# Editing a nanobody against a DUF433 domain-containing protein

A tryptophan one place from the end of the chain is the landmark of this site on the target, a DUF433 domain-containing protein. It lies in a short tail with an isoleucine and an arginine, and helices and loops supply the rest of the surface.

Target sequence: MIWQDRIVIDPAILAGKPVIKGTRLAVEFIIDLLAQGWSELEILRNYPGLASEDLQACLNLQSQIRWN

Starting nanobody (VHH): QVQLQESGGGLVQAGDSLRLSCAASGRSVSLYVLGWFRQAPGKEREFVAASFQLSYYADSVKGRFTISRNNAKNTVYLQMNSLKPEDTAVYYCVAVFLDREVGVDNEDDYDYWGQGTQVTVSS

Predicted starting complex, target first:
């Protein structure tokens, strides 16, 4: 799956929160920025170690949740 | 192979607070949706709250209840403030691994259920 290649869980990183591979950026942190109205372009500008595919992975994981 | 054990239920008066805990064992819950359903006597089970990367709440509890999780402790919590007699129910901890689409308020989408803890709110 696309998100599984880019999102990892390591007990030694952020107490086992899902993070973007190769970083200490939590998936929940990225989702929160998007919820606050940040665009993908704004996120990539402020976190230049990220690729668009990393953000897509976070969104793909979150898109499995259905909520009205 | 996830086992869920609730704790923290009890008898309180209207306006009081309670904190429910649910300890998961068997697997790390970091990629699980964790949540709470409740069932009052004579009523259908209803969704209360769920946690993944975001938190989700039934309208009846929004603003009063807060779900949180600690992935390192494999535990989810439900802080219940401003309790009302209508909150009286057995509260069930629920979990599902997010390898497919999940409706957080759909009880049929959750694979693992705790035995429940009784919360009773007297007037």
């Amino acid at each position: 799956m696309i998100w599984q290649d880019r999102i990892v869980i390591d007990p030694a990183i952020l107490a086992g929160k899902p993070v973007i591979k190769g970083t200490r950026l939590a998936v929940e942190f990225i989702i929160d920025l998007l919820a606050q109205g940040w665009s993908e372009l704004e996120i990539l500008r402020n976190y230049p170690g990220l690729a668009s595919e990393d953000l897509q992975a976070c969104l793909n994981l979150q898109s499995q949740i259905r909520w009205n | 192979q996830v086992q869920l054990q609730e704790s923290g239920g009890g008898l309180v008066q209207a306006g009081d607070s309670l904190r429910l805990s649910c300890a998961a064992s068997g697997r790390s819950v970091s990629l699980y949706v964790l949540g709470w359903f409740r069932q009052a006597p004579g009523k259908e089970r209803e969704f209360v709250a769920a946690s993944f990367q975001l938190s989700y709440y039934a309208d009846s509890v929004k603003g009063r209840f807060t779900i949180s999780r600690n992935n390192a402790k494999n535990t989810v919590y439900l802080q219940m403030n401003s309790l009302k007699p209508e909150d009286t129910a057995v509260y069930y901890c629920v979990a599902v691994f997010l390898d497919r689409e999940v409706g957080v308020d759909n009880e049929d989408d959750y694979d693992y259920w705790g035995q429940g803890t009784q919360v009773t709110v007297s007037s």

Numbering is sequential along each chain and follows no antibody scheme. All structures and outcomes here are computed, and none has been confirmed by experiment. Each variant is compared with its parent, the best design up to that point, and all edits are in the nanobody.

## Variant 1: Leu54→Trp/Tyr57→Val

Both edits fall in CDR2, where Leu54 rests against target Ile31 and Tyr57 grazes target Trp67. Predicted binding is much weaker, and the variant cannot be placed reliably on the target. Tryptophan may be too bulky beside Ile31, but its effect cannot be separated from that of the valine.

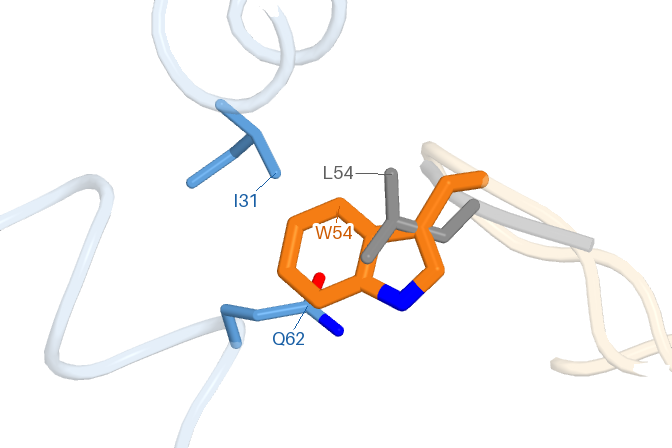
Leu54→Trp is overlaid on the parent's pose near target Ile31 and Gln62, with the old side chain gray, the new one orange and target residues blue. Only one of the repeated predictions is pictured each time, with dashes for its possible hydrogen bonds; the description keeps to bonds found in a majority of the models.

## Variant 2: Asp99→Thr/Gly103→Ala

In CDR3, Asp99 brushes target Met1 and Gln64, and Gly103 brushes target Arg66. The pair makes predicted binding far weaker and leaves the binding mode uncertain. Such light contacts do not explain the loss, so a change in loop shape is one possibility.

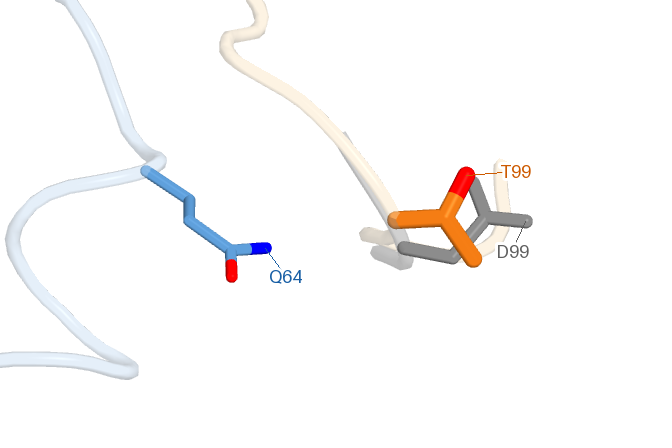
Asp99→Thr is laid onto the parent's pose beside target Gln64.

## Variant 3: Ser30→Asn/Leu54→Lys/Tyr57→Phe

Ser30 in CDR1 touches target Ile9 and hydrogen-bonds to the backbone of target Gly16. Leu54 meets target Ile31, and Tyr57 skims target Trp67. Predicted binding is much weaker, with no dependable complex to inspect. The longer asparagine may spoil the serine's hydrogen bond, though any of the edits could contribute.

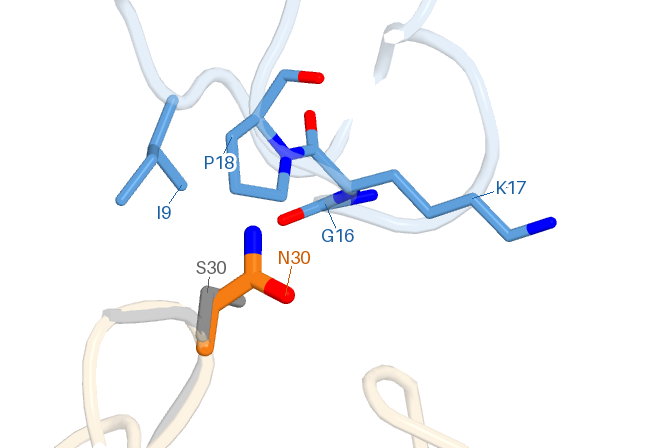
Ser30→Asn is superimposed on the parent's pose among target Ile9, Gly16, Lys17 and Pro18.

## Variant 4: Asp105→Leu

Asp105 in CDR3 lies against target Trp67. With leucine there, predicted binding is far weaker and the pose is uncertain. A neighboring aromatic ring does not always call for a hydrophobic partner: the short, polar aspartate may help shape the loop or face partly into water.

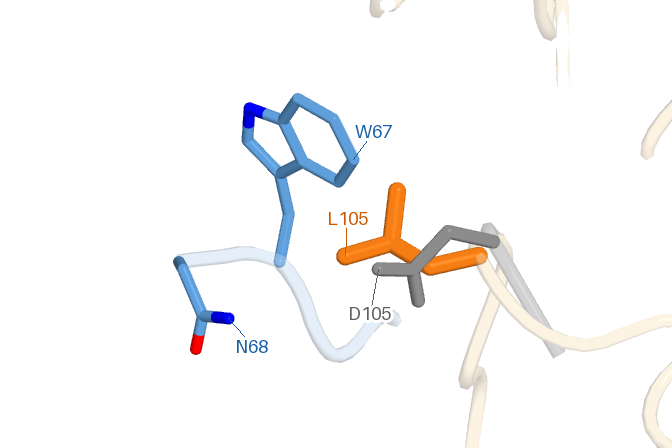
Asp105→Leu is laid onto the parent's pose next to target Trp67 and Asn68.

## Variant 5: Gly103→Arg/Asp105→Thr

Gly103 sits just within reach of target Arg66, and Asp105 contacts target Trp67. The result is weaker predicted binding. No trustworthy pose emerges, but the loss of aspartate is again a suspect, and the new arginine might repel the target's own.

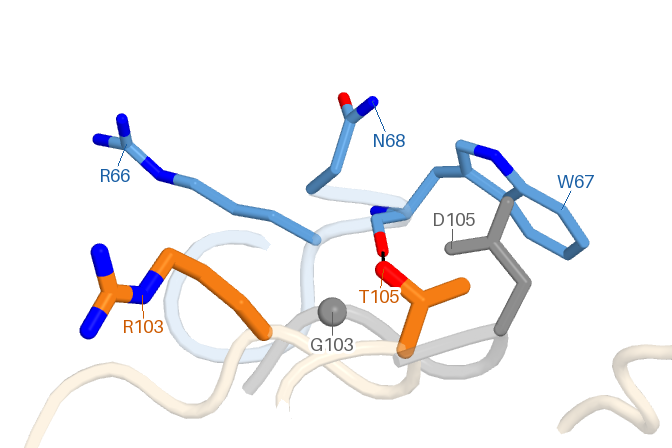
Gly103→Arg/Asp105→Thr appears with target Arg66, Trp67 and Asn68.

## Variant 6: Leu98→Glu

Leu98 in CDR3 nestles against target Leu61, Gln64 and Ile65, and its backbone hydrogen-bonds to that glutamine. Predicted binding becomes much weaker, and the new contacts cannot be read with confidence. The likely cost is burying a charge against a largely hydrophobic patch that offers little to replace the water it sheds.

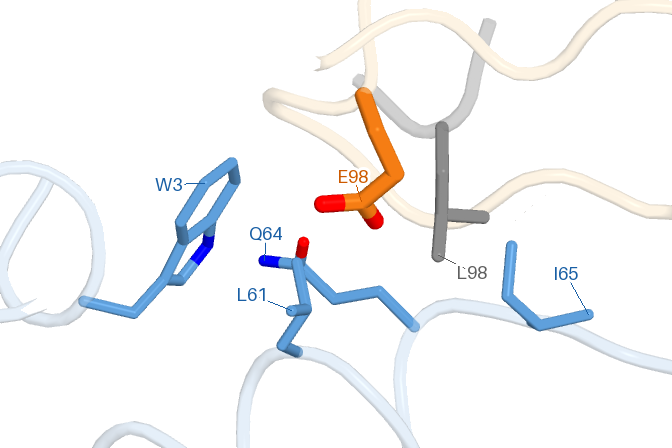
Leu98→Glu is shown with target Trp3, Leu61, Gln64 and Ile65.

## Variant 7: Val33→Pro/Phe52→Arg/Val104→Leu

These positions converge on target Ile65. Val33 in CDR1 grazes it, Phe52 in CDR2 covers it and target Leu61, and Val104 in CDR3 touches it and target Trp67 while pairing with the backbone of target Arg66. Predicted binding is far weaker, without a credible pose, so the starting design remains the parent. Arginine on the hydrophobic patch is a plausible cause, as is distortion of CDR1 by proline.

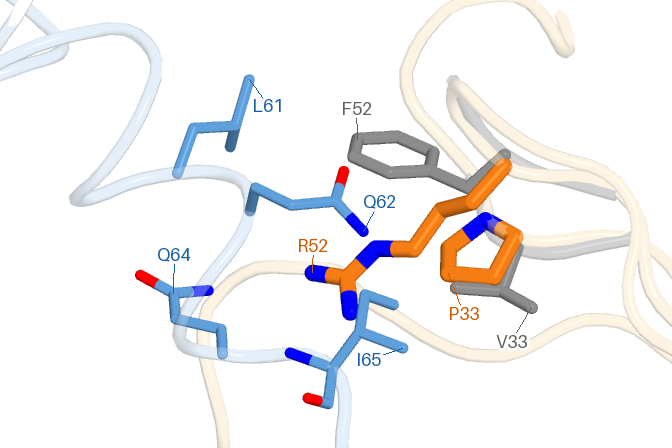
Val33→Pro/Phe52→Arg is overlaid on the parent's pose by target Leu61, Gln62, Gln64 and Ile65.

## Variant 8: Gln53→Leu

Gln53 in CDR2 contacts target Val27 and Glu28 and hydrogen-bonds to the latter's backbone. Predicted binding is stronger, and this variant becomes the parent. Leu53 gives up the hydrogen bond but keeps both neighbors and also reaches target Leu61 and Gln62. Nonpolar packing between these helical segments appears to be worth more than the polar bond.

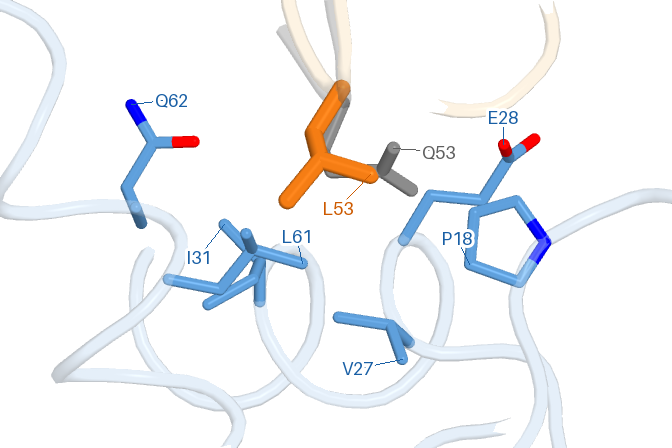
Gln53→Leu is drawn among target Pro18, Val27, Glu28, Ile31, Leu61 and Gln62.

## Variant 9: Val104→Leu

Val104 lies against target Ile65 and Trp67, its backbone bonded to that of target Arg66. Lengthening it gives weaker predicted binding. Leu104 keeps those contacts, but binder Ser30 loses its bond to target Gly16, and binder Leu53 trades target Glu28 and Gln62 for Pro18. In this parent, the extra bulk may shift the whole nanobody.

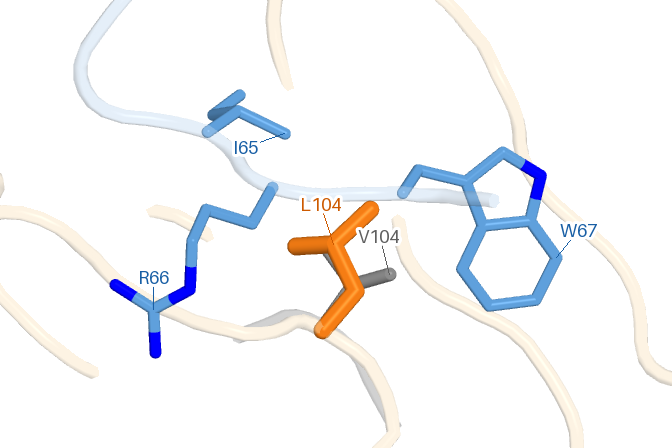
Val104→Leu is shown beside target Ile65, Arg66 and Trp67.

## Variant 10: Leu31→Trp/Leu53→Ala/Tyr56→Trp

Leu31 in CDR1 touches target Trp3 and Ile9, and Leu53 spans target Val27, Glu28, Leu61 and Gln62. Tyr56 in CDR2 hydrogen-bonds to target Gln62 and leans on target Ile65 and Trp67. Predicted binding comes out weaker.

Trp31 adds target Ile7 and Val8, but Ala53 retains only Val27 and Trp56 lacks the hydrogen bond. Other contacts rearrange, and binder Ser30 again loses its bond to the target. These losses probably outweigh the added surface.

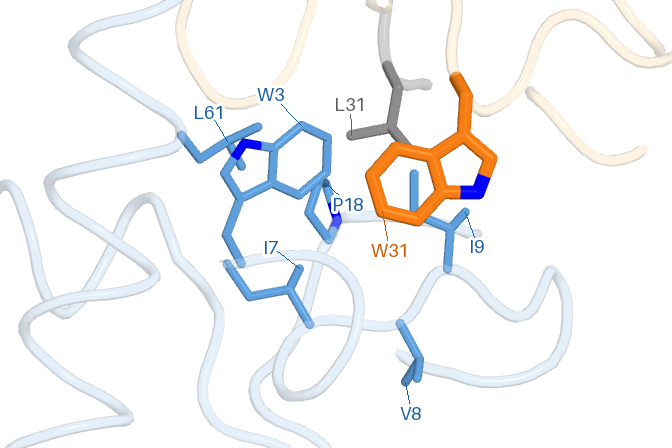
Leu31→Trp appears with target Trp3, Ile7, Val8, Ile9, Pro18 and Leu61.

## Variant 11: Tyr57→His/Leu98→Ile/Val104→Leu

Tyr57 skims target Trp67, while Leu98 now contacts target Gln64 and Ile65, with a backbone hydrogen bond to the glutamine. Val104 lies along the target's tail from Ile65 to Trp67. Together the edits make predicted binding stronger, and all are carried forward.

His57 remains marginal, Ile98 touches target Leu61 and Gln64 without the hydrogen bond, and Leu104 keeps the valine's contacts. Since Val104→Leu alone is unfavorable, the gain seems to need one or both companions. Repacking by isoleucine may make room for the larger leucine.

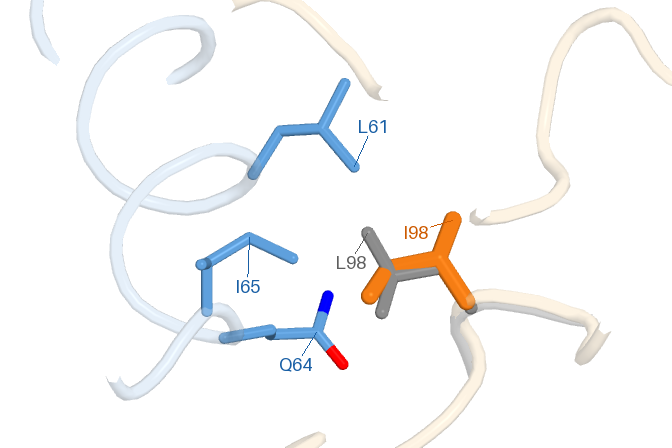
Leu98→Ile is drawn against target Leu61, Gln64 and Ile65.

## Variant 12: Leu54→Val

Leu54 rests on target Ile31. Shortening it leaves predicted binding about the same, and the parent is retained. Val54 only brushes target Ile31 and Gln62, which suggests that close packing here contributes little.

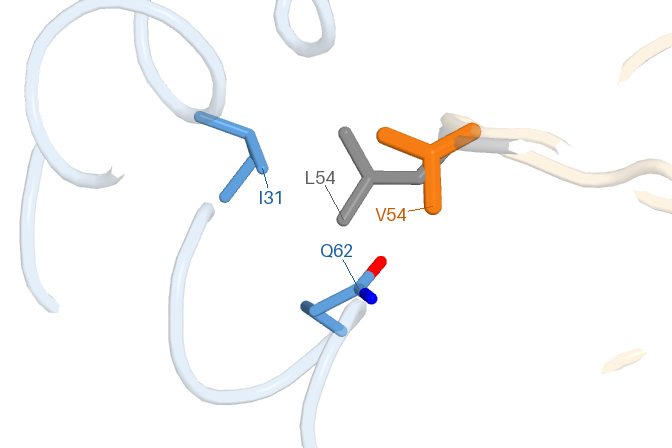
Leu54→Val is shown near target Ile31 and Gln62.

## Variant 13: Ser30→Leu/Val102→Tyr

Ser30 touches target Ile9 and bonds to target Gly16. In CDR3, Val102 forms main-chain hydrogen bonds with target Gln64 and Arg66. Predicted binding is much weaker, and the placement is unreliable. Leucine has no hydroxyl to replace the serine's, and tyrosine might disturb the backbone pairing, so either could be responsible.

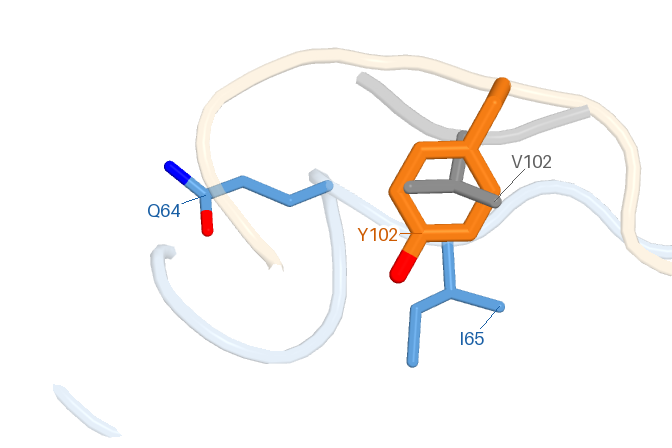
Val102→Tyr appears beside target Gln64 and Ile65.

## Variant 14: Phe52→Tyr/Ile98→Leu

Phe52 covers target Leu61 and Ile65, and Ile98 meets target Leu61 and Gln64. This pair yields weaker predicted binding.

Tyr52 adds a hydrogen bond to the backbone of target Leu61, and Leu98 recovers its earlier contacts. In the nanobody's framework, Asn71 reaches target Gly16 and Ala72 pairs with the backbone of target Ala15. However, binder Ser30 loses its hydrogen bond and binder Leu53 leaves target Glu28. The new bonds may come at the price of a poorer overall fit.

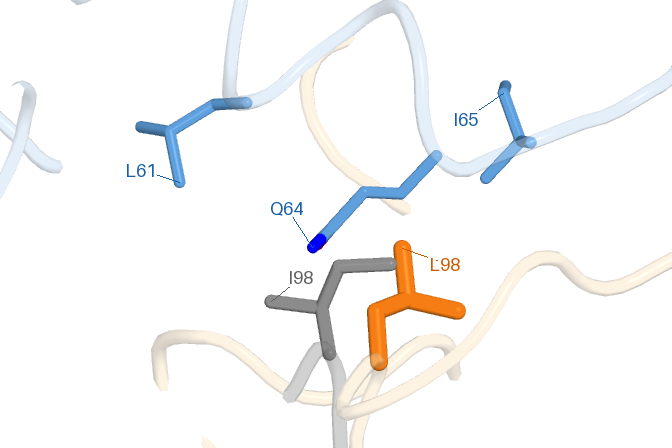
Ile98→Leu is shown with target Leu61, Gln64 and Ile65.

## Variant 15: Tyr32→His/Leu54→Arg

Tyr32 in CDR1 has no consistent contact with the target, and Leu54 touches target Ile31. Predicted binding is stronger, so both edits enter the parent.

His32 likewise makes no steady contact, Arg54 still lies on Ile31, and binder Ala72 gains its backbone bond to target Ala15. Arginine's aliphatic stem can stand in for leucine, its charge may suit this acidic region of the target, and histidine could adjust CDR1. The contacts do not settle which edit matters.

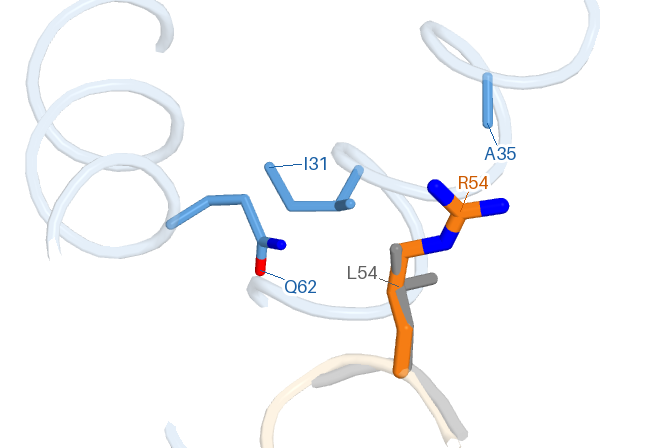
Leu54→Arg is drawn with target Ile31, Ala35 and Gln62.

## Variant 16: Ser30→Thr

Ser30 sits against target Ile9, hydrogen-bonded to the backbone of target Gly16. Adding just a methyl group makes predicted binding far weaker. Thr30 touches target Ile9 and Pro18, but the hydrogen bond disappears. Binder Ala72 also loses its bond to target Ala15, and binder Leu53 its contact with target Glu28. The space seems too tight for a branched side chain to position its hydroxyl, consistent with the variants carrying asparagine or leucine here.

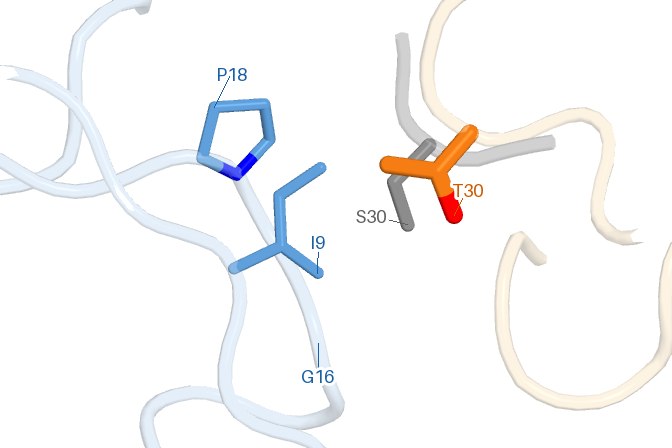
Ser30→Thr appears among target Ile9, Gly16 and Pro18.

## Variant 17: Gly103→Asp

Gly103 makes only glancing contact with target Arg66. Predicted binding is essentially unchanged, and the edit is not kept. Asp103 rests against the arginine without forming a salt bridge, which may be why the opposite charge brings no clear benefit.

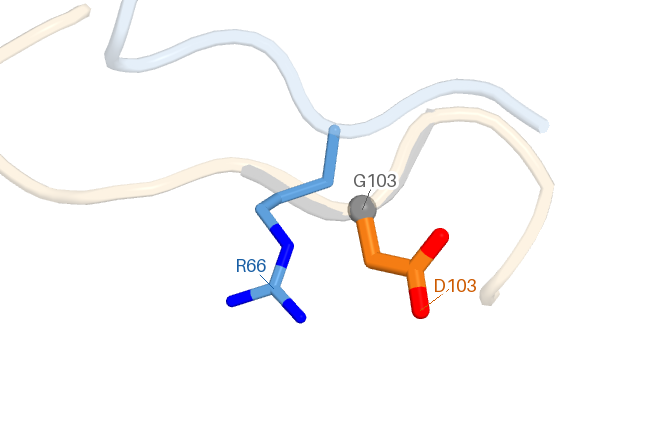
Gly103→Asp is shown next to target Arg66.

## The resulting design

The best design carries Tyr32→His/Gln53→Leu/Leu54→Arg/Tyr57→His/Leu98→Ile/Val104→Leu. Its predicted binding is far stronger than that of the starting nanobody, and its interface is modelled with confidence.

Final sequence: QVQLQESGGGLVQAGDSLRLSCAASGRSVSLHVLGWFRQAPGKEREFVAASFLRSYHADSVKGRFTISRNNAKNTVYLQMNSLKPEDTAVYYCVAVFIDREVGLDNEDDYDYWGQGTQVTVSS

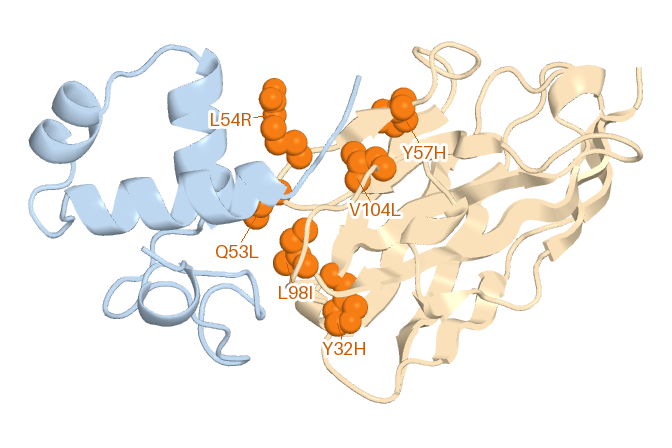
The final complex shows the target in pale blue and the nanobody in pale orange, with side chains that differ from the start as orange spheres.

## What this target wants from a binder

The predictions favor nonpolar side chains around target Leu61 and Ile65, supplied by binder Phe52, Leu53, Ile98 and Leu104. Leu53, which also reaches target Val27, is the only gain traced to a single edit. Leu104 is favored only in the company of His57 and Ile98.

Along the target's tail, the favored design pairs the backbones of binder Val102 and Leu104 with the target's main chain and forms a salt bridge from binder Glu101 to target Arg66. Binder Phe47, Tyr56, Leu104 and Asp105 surround target Trp67, and the tyrosine also hydrogen-bonds to target Gln62. Across the site, the predictions strongly favor serine at binder position 30, bonded to the backbone of target Gly16. Every variant seen to lose that bond has weaker predicted binding.

There is more latitude at binder position 54, where leucine, valine and arginine all appear acceptable, and at 103, which takes glycine or aspartate. The predictions argue against enlarging binder Ser30, replacing binder Asp105 with a hydrophobic residue, or putting charge on the nonpolar patch at binder position 98 and probably 52.